# Designing a minibinder for a DUF427 domain-containing protein

A tryptophan, the largest of the amino acids, ends the chain of this bacterial DUF427 domain-containing protein. It belongs to a binding site made mostly of loops, and our task is to fit a 70-residue minibinder against them.

Target sequence: MAAVERIPPGPGQESVWDYPRPPTLEPVPARLRVEFAGVVIADTQQGWRVLETSHPPTYYLPLADVVPDVLQPAEGSSVCEWKGVARYYDVVVGIRRARRAAWAYPHPRPRYAALAELVGFMPALMDRCLVGDEVARPQPGGFYGGWITDAIVGPFKGQPGTMHW

Starting binder sequence: GLSFDELNEDERKIAEIIRKSPKEDVQFDFAGRTASMVLLRRKDPEKMTDEDIDKAFEEVKEFIRKNFLQ

Every structure and outcome here is computed, with nothing measured at the bench. Each variant is compared with the parent, meaning the best design so far.

## The long face of helix 2 and its neighbours

At the start, binder helix 2 stretches from the target's terminal W165 to the loop carrying V79, while helix 3 meets target E81 and R109.

What happens to affinity when D29S/R33F/D54P/F57I is introduced into the binder?

Prediction: Affinity falls. In the parent, D29 forms salt bridges with target R21 and K157, R33 lies against target F143 and Y144, D54 pairs with target R109, and F57 rests on target E81. The variant cannot be placed reliably, so its contacts are unknown. Lost charge pairs and a proline within helix 3 are plausible causes, but no single substitution can be blamed.

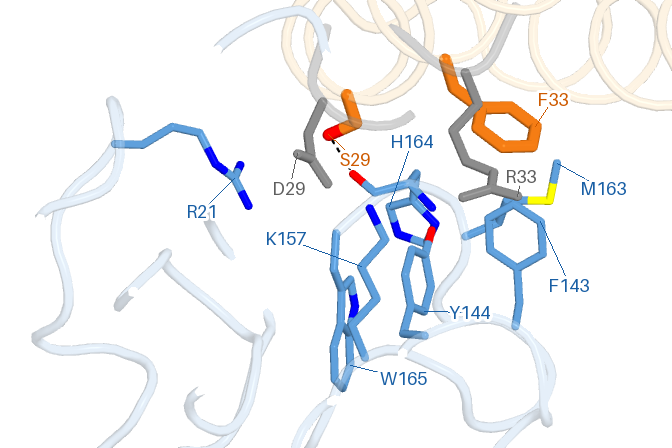
D29S and R33F near target R21, F143, Y144 and K157, with old side chains in gray, new ones in orange and target residues in blue. The close-ups each come from a single predicted structure, whose polar contacts are dashed; the discussion ignores those that don't recur across predictions.

Is the V26Y/P45W/E46Y/F57H variant likely to gain or lose affinity?

Prediction: Likely to lose it, so the starting design remains the parent. Binder V26 originally touches target H164 and W165, P45 meets target S77, E46 pairs with target R87, and F57 meets target E81. No dependable pose emerges for the variant. Its new rings may crowd the interface, and E46Y removes a charge, but these effects cannot be separated.

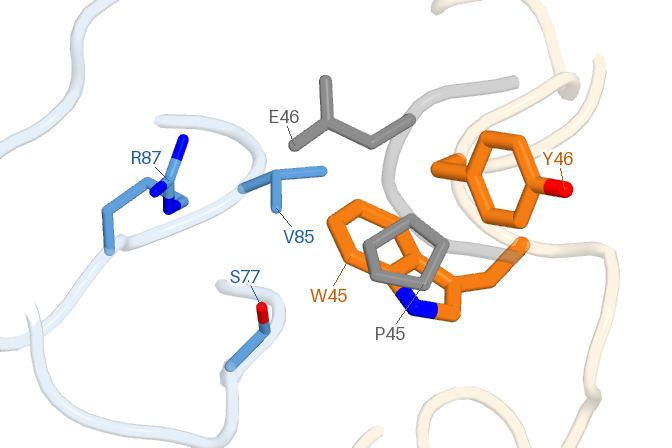
P45W and E46Y laid onto the parent's pose, beside target S77, V85 and R87.

Would dropping K23L/V26A/Q27R/T34L from the panel mean missing a better binder?

Prediction: Yes, it binds far better and becomes the parent. Binder L23 lies against target W165, where K23 had no lasting contact. A26 keeps the valine's contacts with target H164 and W165 and adds a hydrogen bond between its own backbone and that of W165. Binder position 27 only grazes the target before and after, and position 34 has no steady partner.

The unchanged binder D25 also gains salt bridges with target R21 and K157 and a hydrogen bond to target S54. A closer fit at the target's tail may bring this aspartate into place, although the credit belongs to the substitutions as a group.

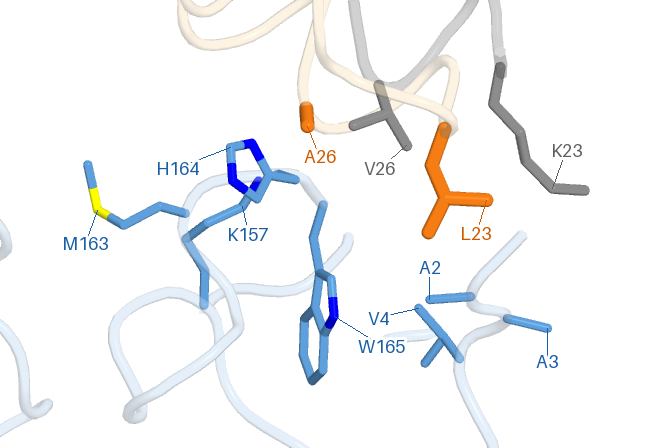
K23L and V26A with target A2, A3, V4, K157, M163, H164 and W165.

Does L39V push affinity up or down?

Prediction: Up, and V39 is carried forward. Both leucine and valine at this helix 2 position touch target V79. The shorter hydrophobic side chain may sit more comfortably there, but the contacts alone do not explain the gain.

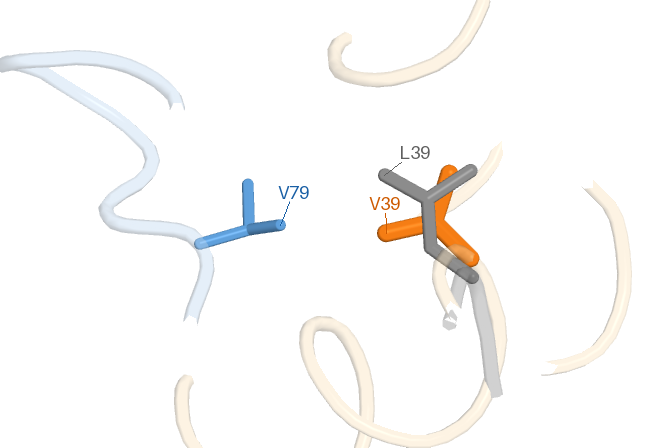
L39V beside target V79.

## Around target K157 and E81

Does the D29E variant bind the target less or more avidly than the parent?

Prediction: Less avidly, so D29 stays. In this parent, the aspartate hydrogen-bonds to target Y144 and lies against Y144 and K157. Glutamate keeps the Y144 contacts and forms a salt bridge with K157. However, binder D25 loses its own bridge to that lysine, its hydrogen bond to target S54 and its packing against target W17. The longer acid may be competing with its neighbour, which shows why a new salt bridge should be weighed against what it displaces.

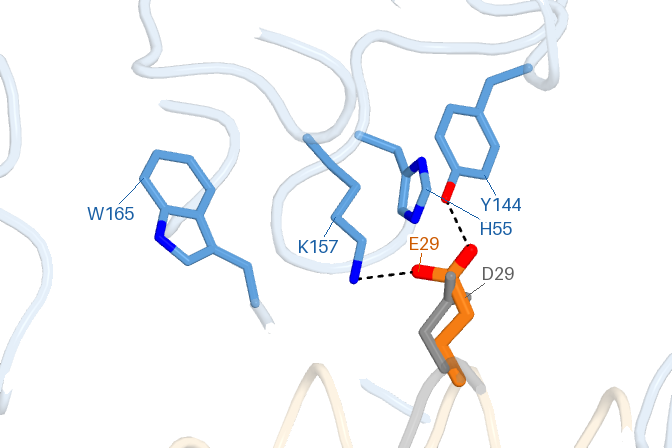
D29E among target H55, Y144, K157 and W165.

Does F57W leave binding unchanged?

Prediction: No, binding goes down sharply. On helix 3, tryptophan rests against target E81 as phenylalanine does. Yet binder D25 loses contacts with target W17, S54 and K157, and binder D29 comes near the like-charged target E52. The larger ring may alter how the whole binder sits.

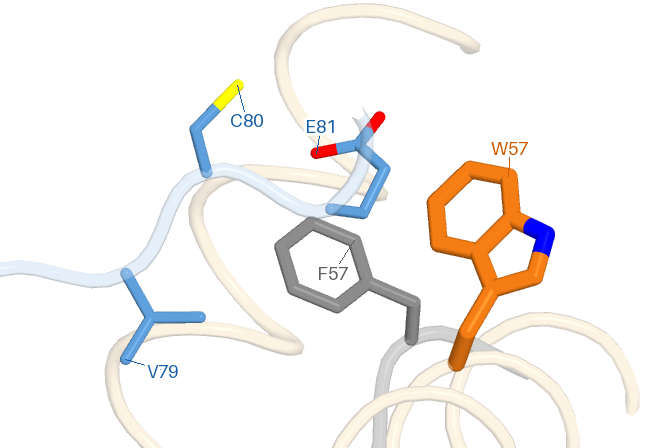
F57W next to target V79, C80 and E81.

What happens to affinity when the binder receives A26R?

Prediction: Affinity falls. The parent's alanine touches target W165, whereas arginine touches H164. Next door, binder D25 loses its packing with target W17, its salt bridge with R21 and its hydrogen bond to S54. A long, positive side chain probably fits poorly so close to the target's own R21 and K157.

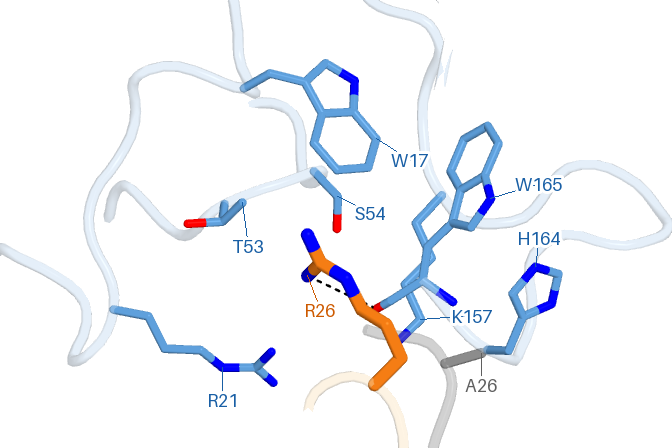
A26R with target W17, R21, S54, K157, H164 and W165.

Would you expect the F57V variant to gain or lose affinity?

Prediction: Likely to lose a great deal. Valine scarcely reaches target E81, against which phenylalanine packs. Binder I17 and F30 pick up contacts with target M163 and H164, but binder D25 loses interactions with target W17, R21 and S54, and binder D29 approaches the acidic target E52. The phenyl ring may act as a spacer that valine is too short to replace.

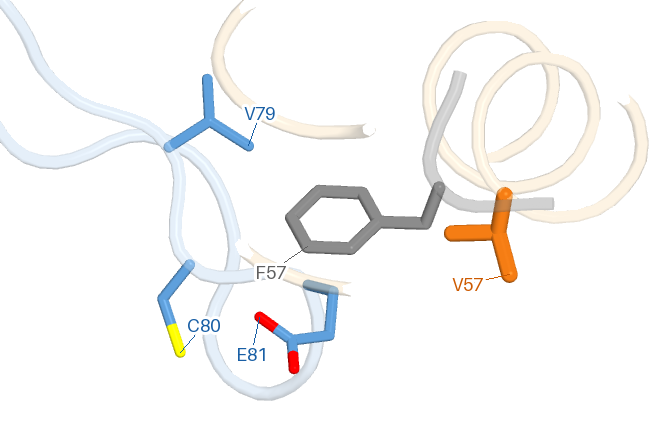
F57V beside target V79, C80 and E81.

## The target loop from S77 to E81

Would leaving L40M out of the panel mean missing a better binder?

Prediction: No, binding declines steeply. Binder L40 covers target S77, S78 and V79, while methionine loses S77. Binder L23 gains a contact with target M1, but D25 leaves target W17 and D29 loses its hydrogen bond to target Y144. Both side chains are hydrophobic, so leucine's branched shape seems to matter.

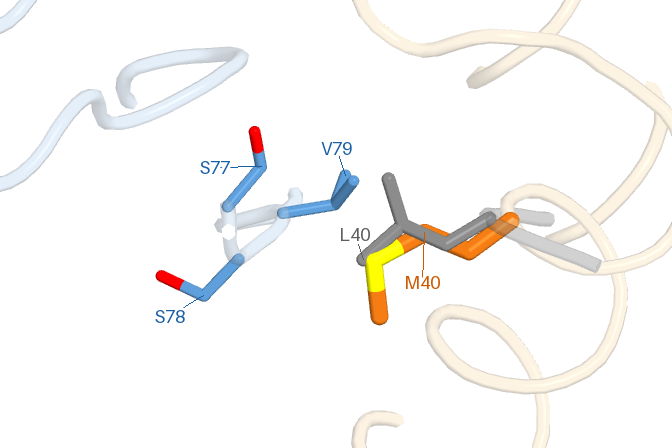
L40M alongside target S77, S78 and V79.

In which direction does F57R move affinity?

Prediction: Down, by a wide margin. Arginine could in principle pair with target E81, but the modelling finds no convincing arrangement for this complex. Phenylalanine's packing against that glutamate appears more useful than a flexible side chain of opposite charge.

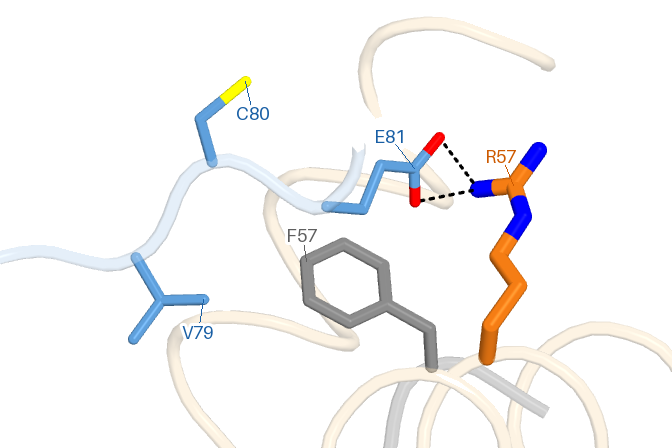
F57R near target V79, C80 and E81.

Compared with the parent, does the S36L variant bind less or more avidly?

Prediction: Far less avidly. Binder S36 touches target V79 and hydrogen-bonds to its backbone. Leucine has no hydroxyl to make that bond and needs more room. Either could explain the result, though the variant's pose is too uncertain to tell.

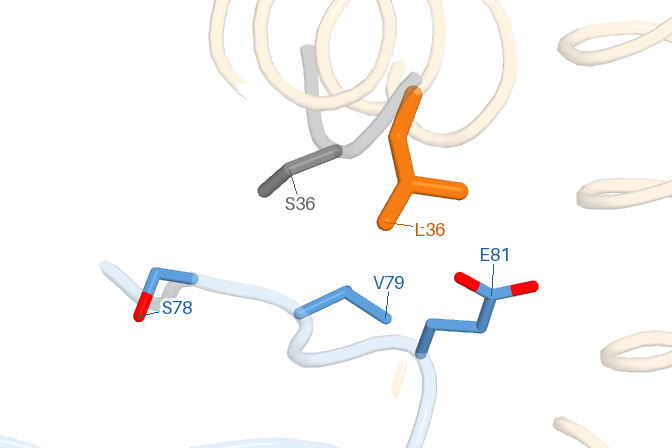
S36L laid onto the parent's pose, with target S78, V79 and E81.

Is binding the same after L40A?

Prediction: No, it goes down greatly, and the parent keeps L40. Alanine only brushes target V79, where leucine spans S77 to V79. Elsewhere, binder D25 loses its W17 packing, R21 salt bridge and S54 hydrogen bond with the target. New contacts, including a bridge from binder D29 to target R21, apparently do not compensate. Together with L40M, this suggests that position 40 needs both bulk and a particular shape.

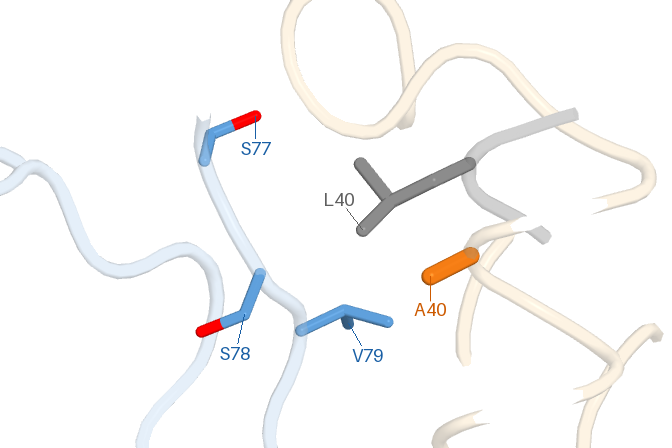
L40A facing target S77, S78 and V79.

## The target's tail and the helix 3 contacts

What does introducing A26T do to affinity?

Prediction: Affinity rises, and this variant becomes the parent. Alanine's contact with target W165 gives way to hydrogen bonds from threonine to target K157 and the backbone of T162. Binder P22 now lies against W165. A compact side chain with a hydroxyl seems to suit this spot, reaching polar partners without the length or charge of arginine.

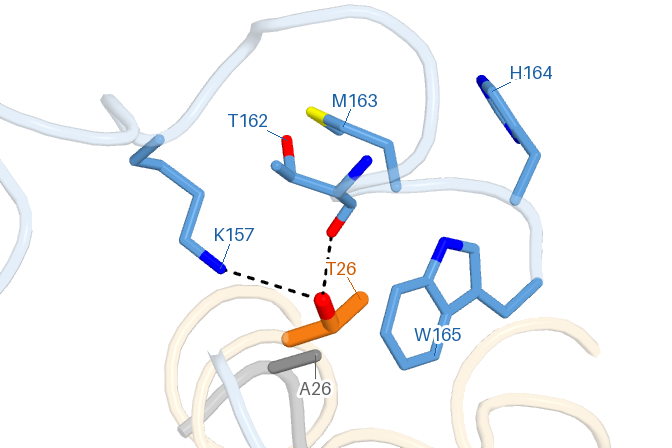
A26T with target K157, T162, M163, H164 and W165.

With T26 in place, is F57V likely to gain or lose affinity?

Prediction: Likely to lose heavily. Valine again makes only glancing contact with target E81, and the binder shifts. Binder T26 gains contacts with target H164, but P22 leaves target W165, D25 loses its interactions with target W17 and R21, and D29 nears target E52. The same outcome in two parents strengthens the case for phenylalanine.

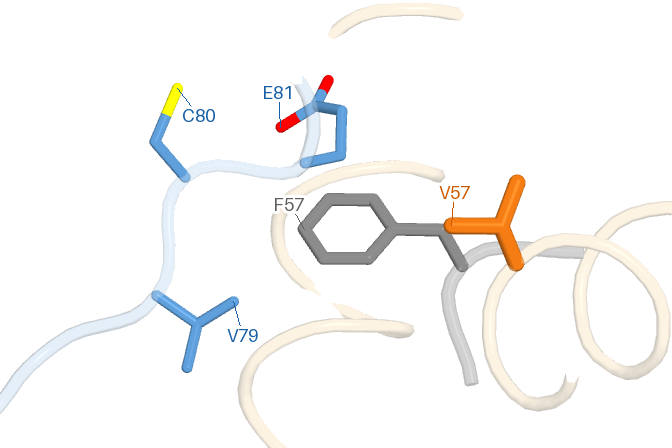
F57V shown with target V79, C80 and E81.

If I53M were dropped from the panel, would we miss a better binder?

Prediction: No, binding declines severely. On helix 3, binder I53 fits against target V79 and G84, whereas the methionine variant yields no trustworthy pose. Glycine lets a partner approach the backbone closely, and stiff, branched isoleucine may fill that space better than flexible methionine.

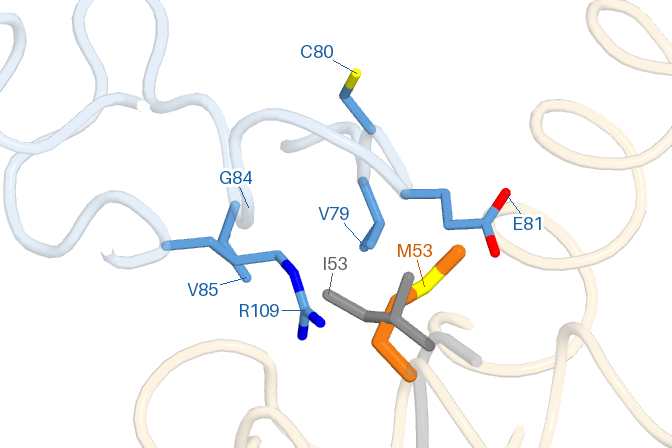
I53M among target V79, E81, G84, V85 and R109.

Does P22I send affinity up or down?

Prediction: Far down, so P22 stays. This loop proline rests against target W165, while isoleucine finds no lasting partner. Binder D25 also loses a backbone hydrogen bond with target K157, and T26 loses its bond to the backbone of target T162. Proline often packs well against aromatic rings, and its rigidity may also position the start of helix 2.

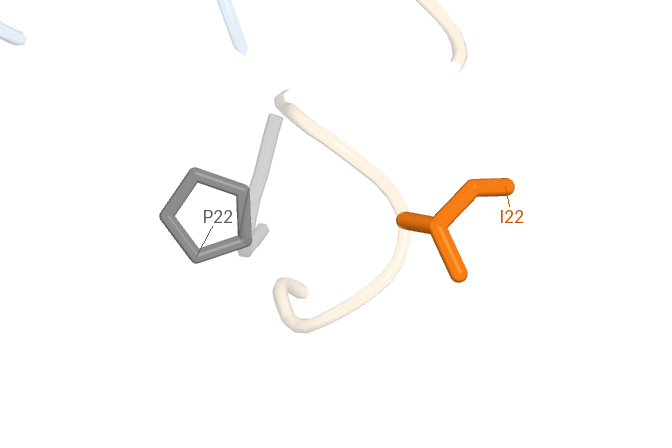
P22I with the parent laid onto the variant's pose and no target residue close enough to be drawn.

## The interface as a whole

The best design carries K23L/V26T/Q27R/T34L/L39V relative to the start. It is predicted to bind far better than the starting binder, and its interface is modelled with confidence.

Final binder sequence: GLSFDELNEDERKIAEIIRKSPLEDTRFDFAGRLASMVVLRRKDPEKMTDEDIDKAFEEVKEFIRKNFLQ

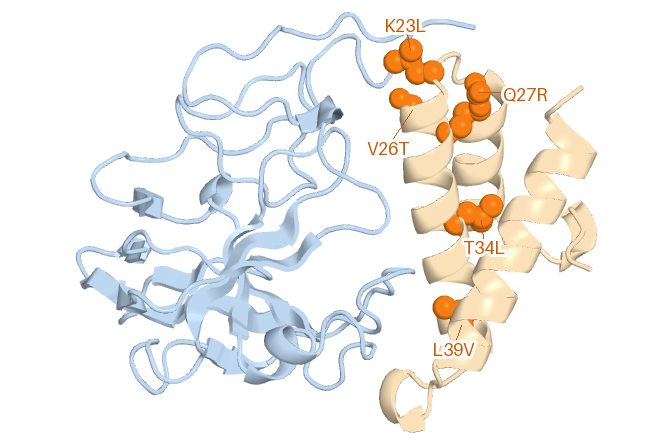
The final complex, with the target in pale blue, the binder in pale orange and side chains that differ from the start as orange spheres.

At the target's tail, the predictions favor binder P22 against W165 and a small hydrogen-bonding threonine at position 26. Binder L23 also covers W165, though it is never tested alone. Short acids suit positions 25 and 29: D25 engages target W17, R21, S54 and K157, while D29 joins binder R33 in bonding to target Y144. D25 is never substituted, but its contacts fray in many lower-ranked variants.

Around target V79, the predictions favor closely fitted binder side chains: serine at 36 for the backbone hydrogen bond, and branched hydrophobic residues at V39, L40 and I53. Against target E81, they prefer phenylalanine at 57 to every replacement tried. Binder E46, D50, D54 and K61 add salt bridges with target R87, R109 and E81, although their separate contributions are untested.

The predictions argue against arginine at binder position 26, a longer acid at 29, leucine at 36, alanine at 40, methionine at 40 or 53, and isoleucine in place of P22. Even a conservative substitution deserves a check across the whole interface, since its modelled cost can appear far from the altered residue.